Biochemist: Which surface of the target does this binder cover?

Structural biologist: A largely hydrophobic patch of helices and adjoining loops on ScpB, a subunit of the SMC-Scp complex from Bacillales. Each effect described here rests on how a prediction model rates the interface, so structures and outcomes alike are computed, not measured.

Biochemist: The target sequence is: SSMSQAALETPAIIAYQQPITRTEIEDIRGVKSDRPVQTLLARSLIEETGRKDSVGRPILFGTSKDFLTYFGLTSLEELPPLPESDDSDDDSNEADLFFERFSDEIDKNLND

The starting design, an 80-residue minibinder, is: MSREERRRRILEELTEEAARIARSGRPPTPEELERLRRRVEALGDPDEALREVMARLREYEMTKGELLAVPFLLSMAARA

The predicted pose of the binder on its target:
């Protein structure tokens, strides 16, 4: 079906990182993301929310009103928080940094 | 088997399947969502289950995008 081109990864990235550009999605995925972004747009699951104030003024994307219903979610605020990695995302092994922050947050919340 | 051992096994199975689905590049099937939902329900608190899953994923070799897909997937399963 057409949903296979969107994959689970691209809508998840947009849900967590919006507003986000296609290039930023590609950086997270490690592969070109034209097709999954176009598929989500064509199905009205994401929308253009503005343009980033940077070179080229690339389009910013965000989730649409129909996104929650399509993915069976009640609210994006119910997704678990993720650590922000703006300052450290240039380091190698961002997955390890993500895990370390996430694990620390869990331990702090479950502490004794 | 003890309740703690049963819980640990369910958590391991949930983590492995969620990682597999996240790595597949495909949307989950209804049967996959049902299996995920059953395991989350068996663990009790879906927020706690997710936190424990993410902690276990430290042992997996996954991209940042794949890691983001897991909490998204489990939220879909818990709420479907």
């Amino acid at each position: 079906s057409s949903m296979s081109q969107a994959a689970l990864e691209t809508p998840a990235i947009i849900a967590y990182q919006q507003p986000i550009t296609r290039t930023e999605i590609e950086d997270i995925r490690g592969v070109k993301s034209d097709r999954p972004v176009q598929t989500l747009l064509a199905r009205s699951l994401i929308e253009e929310t503005g343009r980033k104030d940077s070179v080229g003024r690339p389009i910013l994307f965000g989730t649409s009103k129909d996104f929650l219903t399509y993915f069976g979610l009640t609210s994006l605020e119910e997704l678990p928080p993720l650590p922000e990695s703006d300052d450290s995302d240039d380091d190698s092994n961002e997955a390890d940094l993500f895990f370390e922050r996430f694990s620390d947050e869990i331990d702090k919340n479950l502490n004794d | 088997m003890s309740r703690e051992e049963r819980r640990r096994r369910i958590l391991e199975e949930l983590t492995e399947e969620a990682a597999r689905i996240a790595r597949s590049g495909r949307p989950p099937t209804p049967e996959e969502l049902e299996r995920l939902r059953r395991r989350v329900e068996a663990l009790g608190d879906p927020d706690e289950a997710l936190r424990e899953v993410m902690a276990r994923l430290r042992e997996y070799e996954m991209t940042k995008g794949e890691l983001l897909a897991v909490p998204f997937l489990l939220s879909m399963a818990a709420r479907a």

The first round is L68->Y, in the binder's fourth helix. What happens?

Structural biologist: The leucine rests against target I13, Y16 and L82. Tyrosine is predicted to boost binding greatly and is carried forward. It keeps those partners, reaches target A12 and I28, and hydrogen-bonds to Q17. The ring probably fills this site better, while its hydroxyl suits the polar edge.

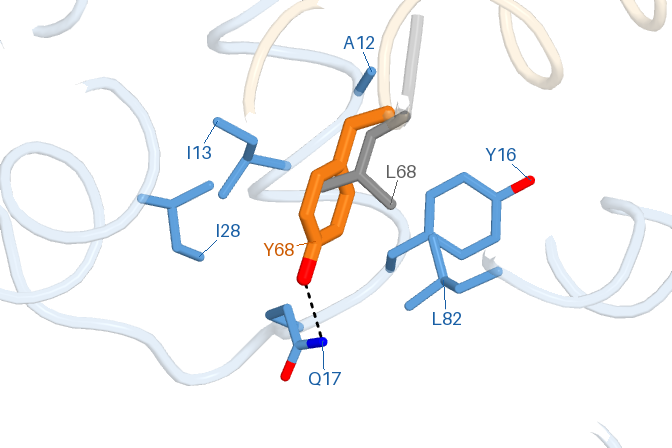
L68->Y among target A12, I13, Y16, Q17, I28 and L82, with the old side chain gray, the new one orange and target residues blue. In every panel, a dashed line is a polar contact in that particular model; the description keeps to bonds found in a majority of the models.

Biochemist: What about R79->N, near the end of that helix?

Structural biologist: In the running best, the arginine forms a salt bridge with target E78. The variant ranks higher and takes over. Asparagine hydrogen-bonds to target T74 instead, so a short polar group may fit here better than a long, flexible charged one.

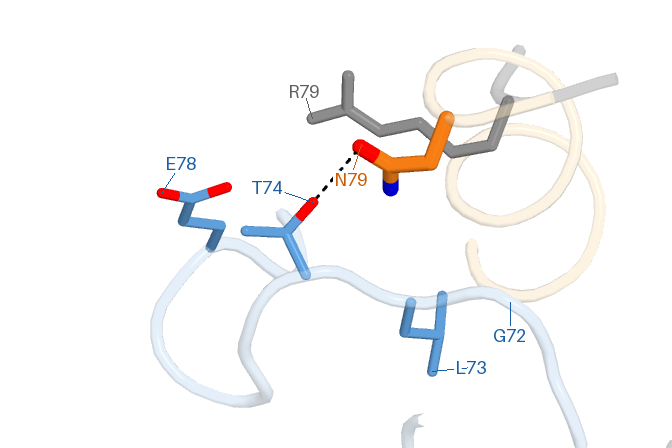
R79->N beside target G72, L73, T74 and E78.

Biochemist: How do R58->Q, K64->Y and E66->P do together?

Structural biologist: Binder R58, in the third helix, grazes target S85. In the fourth, K64 lies against target I28, and E66 sits near the similarly charged target E9. The combination ranks lower and is dropped. The glutamine brushes target P83, the tyrosine stays on I28, and the proline hardly reaches E9. Proline could strain the helix, but the three effects cannot be separated.

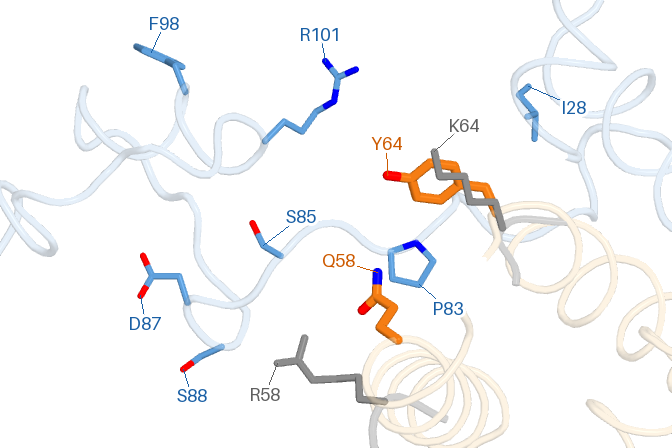
R58->Q and K64->Y, with target residues including I28, P83 and S85.

Biochemist: And F72->I?

Structural biologist: This fourth-helix phenylalanine sits in a pocket of target L8, A12, A15, F67, F71, L73 and L79. Computed binding goes down sharply, and the binder can no longer be placed reliably. A shorter, branched side chain probably cannot fill the space the ring occupies, even though it is also hydrophobic.

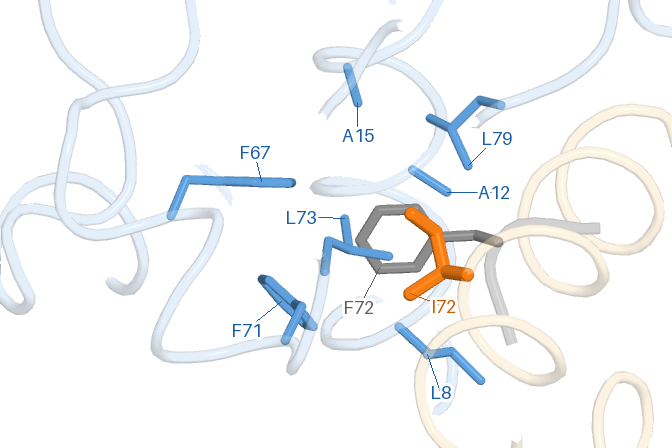
F72->I among target L8, A12, A15, F67, F71, L73 and L79.

Biochemist: What comes of Y68->E, S75->L and M76->F, all in the fourth helix?

Structural biologist: Binder Y68 occupies its site around target Y16, S75 skims target L73, L79 and P80, and M76 leans on target F71. The variant comes out far behind in the prediction, with no dependable arrangement of the complex. A charge in the tyrosine's mostly nonpolar site is a plausible cause, though the other substitutions may contribute.

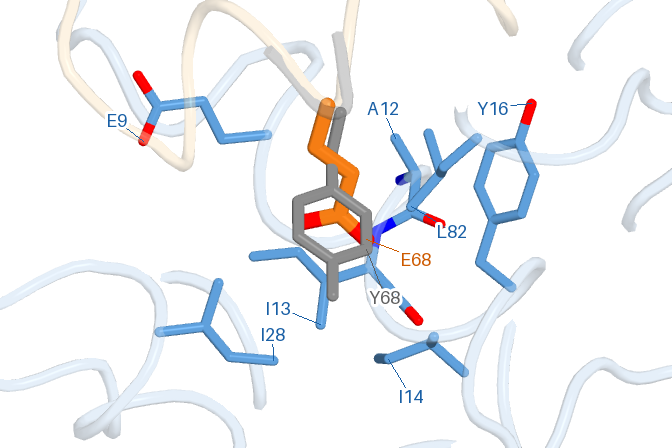
Y68->E laid onto the earlier design's pose, near target A12, I13, Y16, I28 and L82.

Biochemist: The next round combines A22->S, R26->M and K64->N. Where do those sit?

Structural biologist: Binder A22, in the first helix, has no consistent target partner. R26, in a loop, brushes target A7, and K64 lies on target I28. The set is expected to hurt binding. The serine makes no lasting contact, the methionine grazes target S4, and the asparagine keeps I28. These contacts leave the loss unexplained.

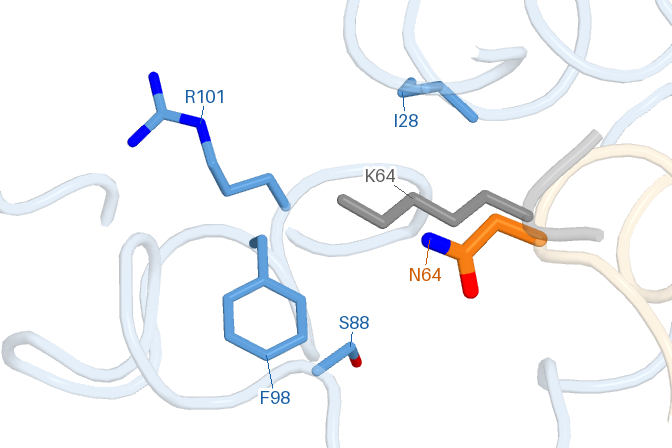
K64->N with target I28, S88, F98 and R101.

Biochemist: What does E66->Y do on its own?

Structural biologist: The glutamate lies close to target E9, where like charges could repel. The substitution is predicted to diminish binding greatly. Tyrosine only just reaches E9, and the contacts offer no clear reason for the drop. Removing an apparent repulsion does not guarantee a gain.

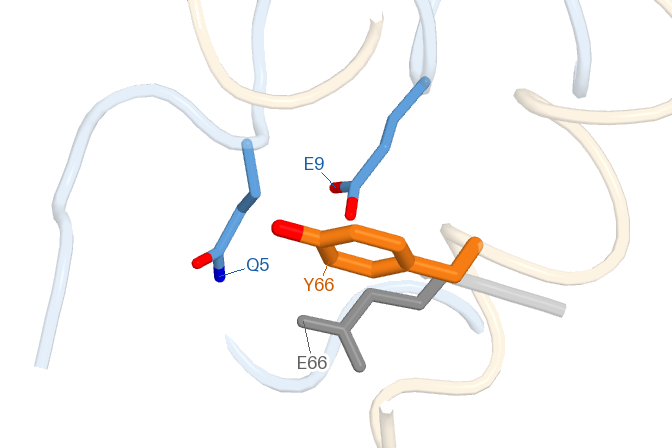
E66->Y near target Q5 and E9.

Biochemist: How does Y68->N compare with the running best?

Structural biologist: The tyrosine contacts target A12, I13, Y16, Q17, I28 and L82. Asparagine ranks far lower, and the binder's position becomes uncertain. An amide can form hydrogen bonds, but it presumably lacks the reach and broad nonpolar face needed here.

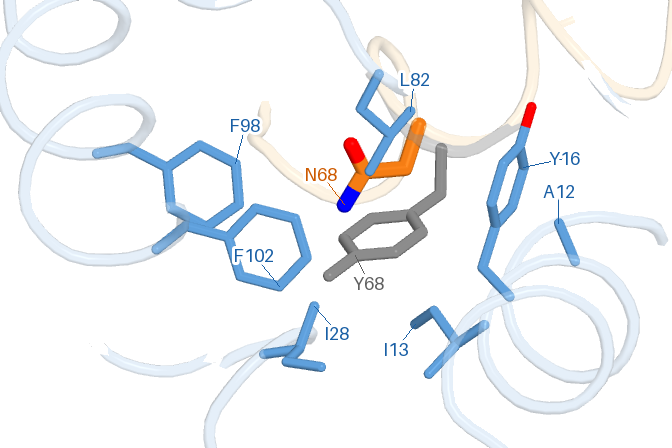
Y68->N laid onto the earlier design's pose, near target A12, I13, Y16, I28 and L82.

Biochemist: And M54->L, in the third helix?

Structural biologist: The methionine rests on target P83. Computed binding is essentially unchanged, and the running best keeps methionine. Leucine makes the same contact, suggesting that either hydrophobic side chain can cover this proline.

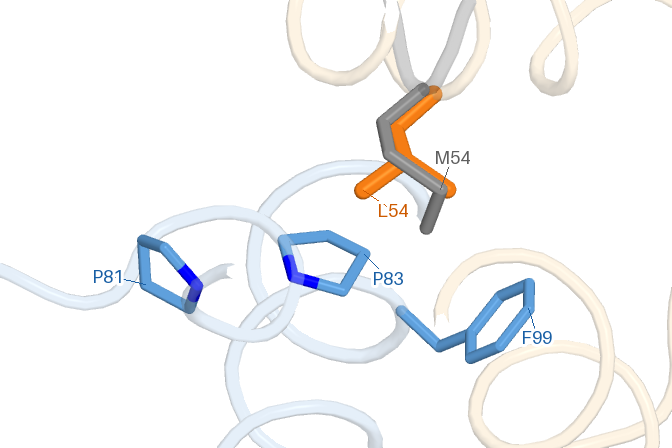
M54->L beside target P81, P83 and F99.

Biochemist: What happens with P71->V?

Structural biologist: This fourth-helix proline nestles against target Y16 and P80. Valine comes out behind in the prediction. It keeps both partners, but binder F72 loses target A15, while binder G25 gains a backbone hydrogen bond to target A6. The branched side chain may nudge the helix and alter how the neighbouring ring sits.

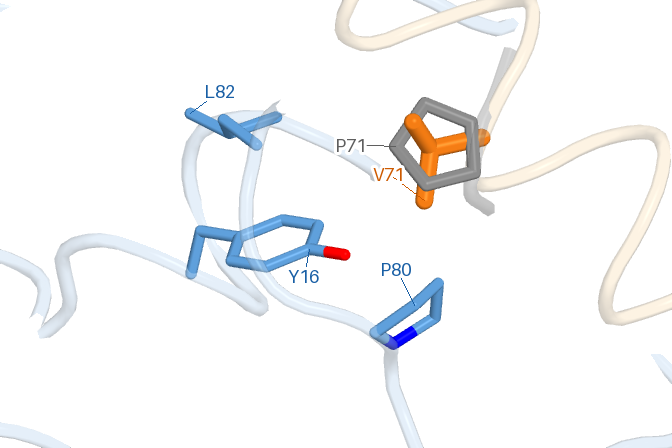
P71->V with target Y16, P80 and L82.

Biochemist: Back in the first helix, what about A22->Y?

Structural biologist: The alanine has no persistent contact with the target. With tyrosine, computed binding goes down steeply. The new ring lies against target Q5 and E9 and hydrogen-bonds to Q5, but binder F72 loses target L8. Extra bulk at the rim may disturb the central packing, costing more than the new contacts supply.

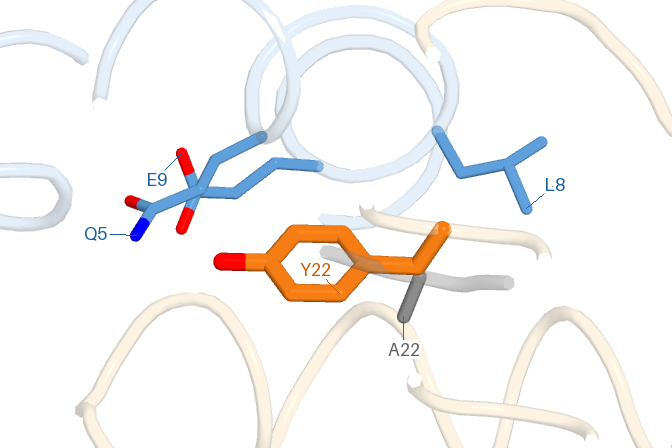
A22->Y near target Q5, L8 and E9, with the old binder laid onto the new pose.

Biochemist: How does a round with M54->L, E66->L and Y68->H fare?

Structural biologist: Binder M54 covers target P83, E66 is near target E9, and Y68 fills the site around target Y16. The variant ranks far lower and has no trustworthy placement. Since M54->L alone makes little difference, suspicion falls on the other two substitutions, both at positions already sensitive to change.

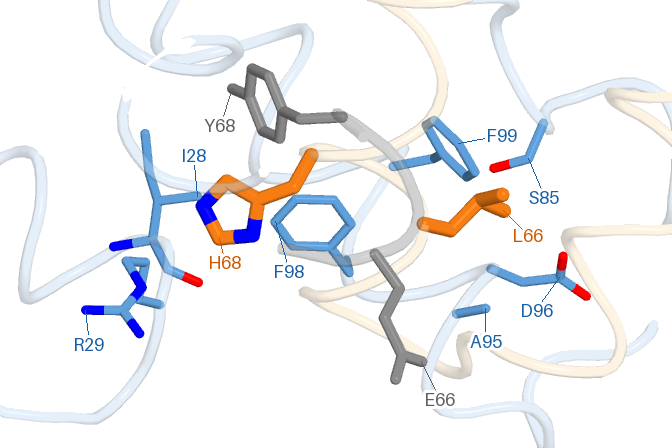
Y68->H and E66->L laid onto the earlier design's pose, with target residues including I28, R29, F98 and F99.

Biochemist: And one with E34->R, L50->I and E52->L?

Structural biologist: Binder E34, in the second helix, and E52, in the third, have no regular target partners, while L50 sits against target P80. The trio is expected to help binding and joins the running best. The binder shifts, isoleucine stays on P80, and the other two still make no stable contact. Altered seating or a less negative overall charge might be responsible, but no single substitution can take the credit.

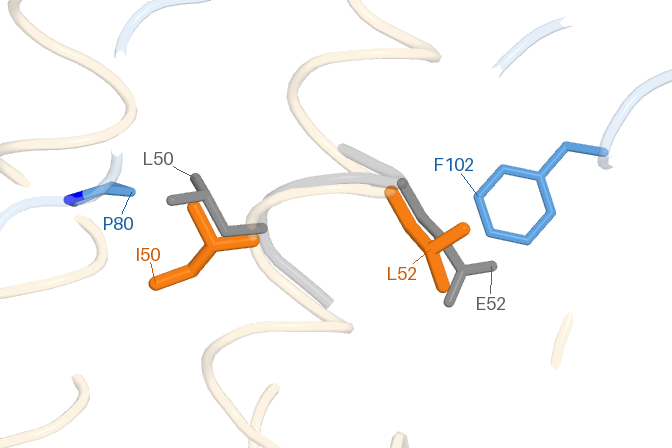
L50->I and E52->L with target P80 and F102, the old binder laid onto the new pose.

Biochemist: What follows from M54->A, E66->P and S75->H?

Structural biologist: Binder M54 rests on target P83, E66 neighbours target E9, and S75 lightly touches target L73, E78, L79 and P80. Together the substitutions are predicted to diminish binding greatly. The alanine keeps P83, the proline grazes E9, and the histidine presses against target E78, L79 and P80. The binder moves, its P71 losing target Y16 and P80 and its F72 losing target L8. Histidine's bulk or proline's backbone constraint could be displacing the fourth helix.

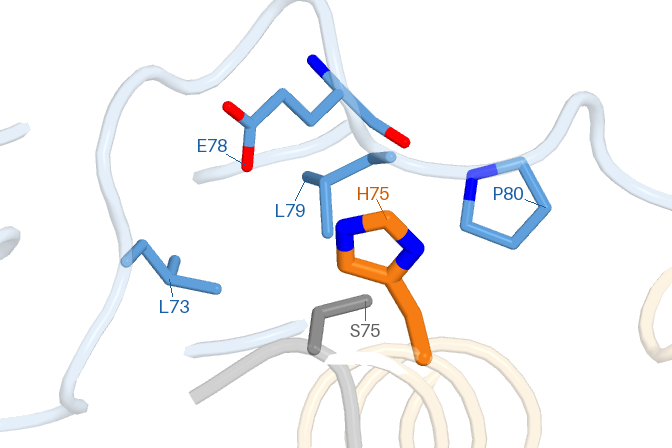
S75->H beside target L73, E78, L79 and P80.

Biochemist: What about E66->K, F72->M and L73->I in the binder?

Structural biologist: The glutamate is near target E9, the phenylalanine fills its pocket, now including target P11, and the leucine touches target L8. This variant comes out far behind in the prediction. Lysine forms a salt bridge with E9 and isoleucine keeps L8, but the binder shifts and methionine misses target L8, P11, A15 and L73. Poorer pocket filling may outweigh the new charge pair, though this round isolates neither.

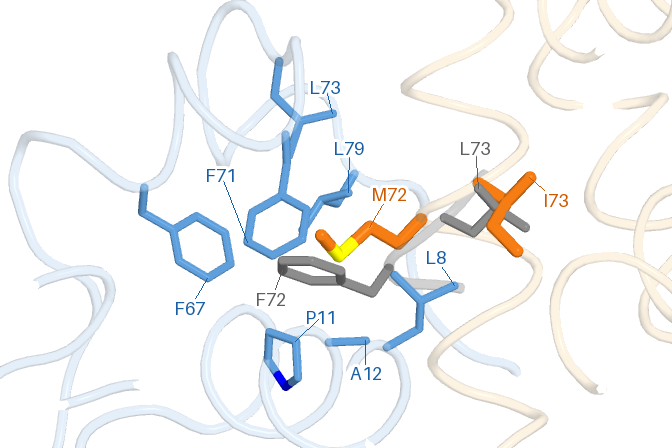
Binder F72->M and L73->I among target L8, P11, A12, F67, F71, L73 and L79.

Biochemist: How does R56->K do?

Structural biologist: This third-helix arginine has no sustained target contact. The variant ranks about level and is not kept. Lysine brushes target I106, and binder N79 gains a hydrogen bond to target E78. Exchanging one positive side chain for another at the periphery probably matters little.

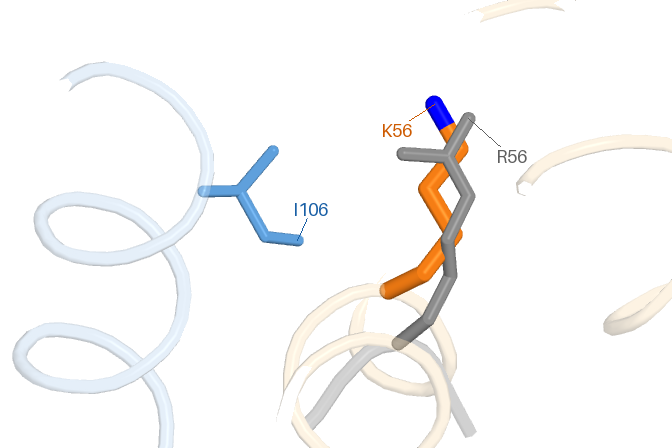
R56->K near target I106.

Biochemist: And P71->G?

Structural biologist: The proline lies against target Y16 and P80. Computed binding holds roughly steady, and proline stays. Glycine only skims target Y16, L79 and P80. Binder F72 loses target P11, while binder G25 and N79 gain hydrogen bonds to target A7 and E78, respectively. Taken with the valine result, this suggests the position tolerates losing a side chain better than gaining a branched one.

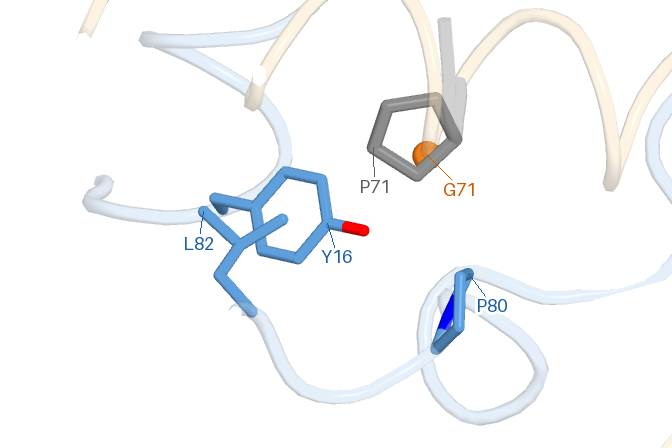
P71->G with target Y16, P80 and L82.

Biochemist: Which design is the best overall?

Structural biologist: The one carrying L68->Y, R79->N, E34->R, L50->I and E52->L. It ranks far higher than the start, and its interface is predicted with confidence. Its sequence is: MSREERRRRILEELTEEAARIARSGRPPTPEELRRLRRRVEALGDPDEAIRLVMARLREYEMTKGELYAVPFLLSMAANA

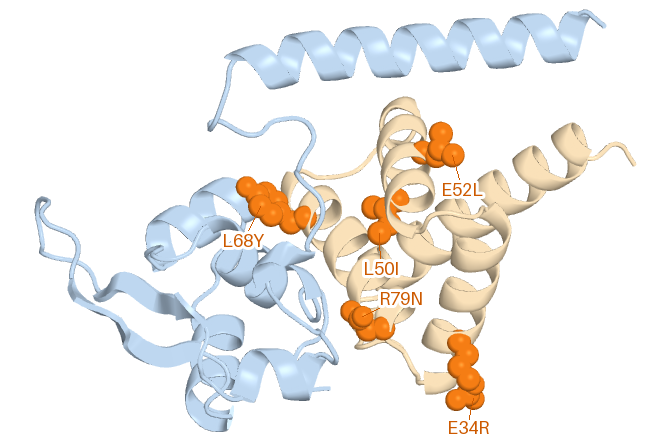
The whole final complex, with the target pale blue, the binder pale orange and side chains that differ from the start as orange spheres.

Biochemist: So what does this target want from a binder?

Structural biologist: The predictions favor a helix that presents two aromatic side chains. Binder F72 fills the hydrophobic pocket around target A12, F67 and F71, while binder Y68 lies among target I13, Y16 and I28 and hydrogen-bonds to Q17. At binder position 79, a short polar asparagine near target T74 is preferred to arginine.

Nonpolar contacts surround these anchors: binder P28, A69 and L73 on target L8, binder M76 on target F71, binder I50 on target P80, and methionine or leucine at binder position 54 on target P83. The isoleucine is supported only as part of a set with binder R34 and L52.

The predictions argue against smaller replacements for either aromatic anchor, valine at binder position 71 and a bulky ring at 22. They also favor keeping binder E66 despite the nearby like charge, since every variant that changes it ranks lower, although only tyrosine is tried alone. A new hydrogen bond or salt bridge at the rim is not expected to help if the central packing loosens with it.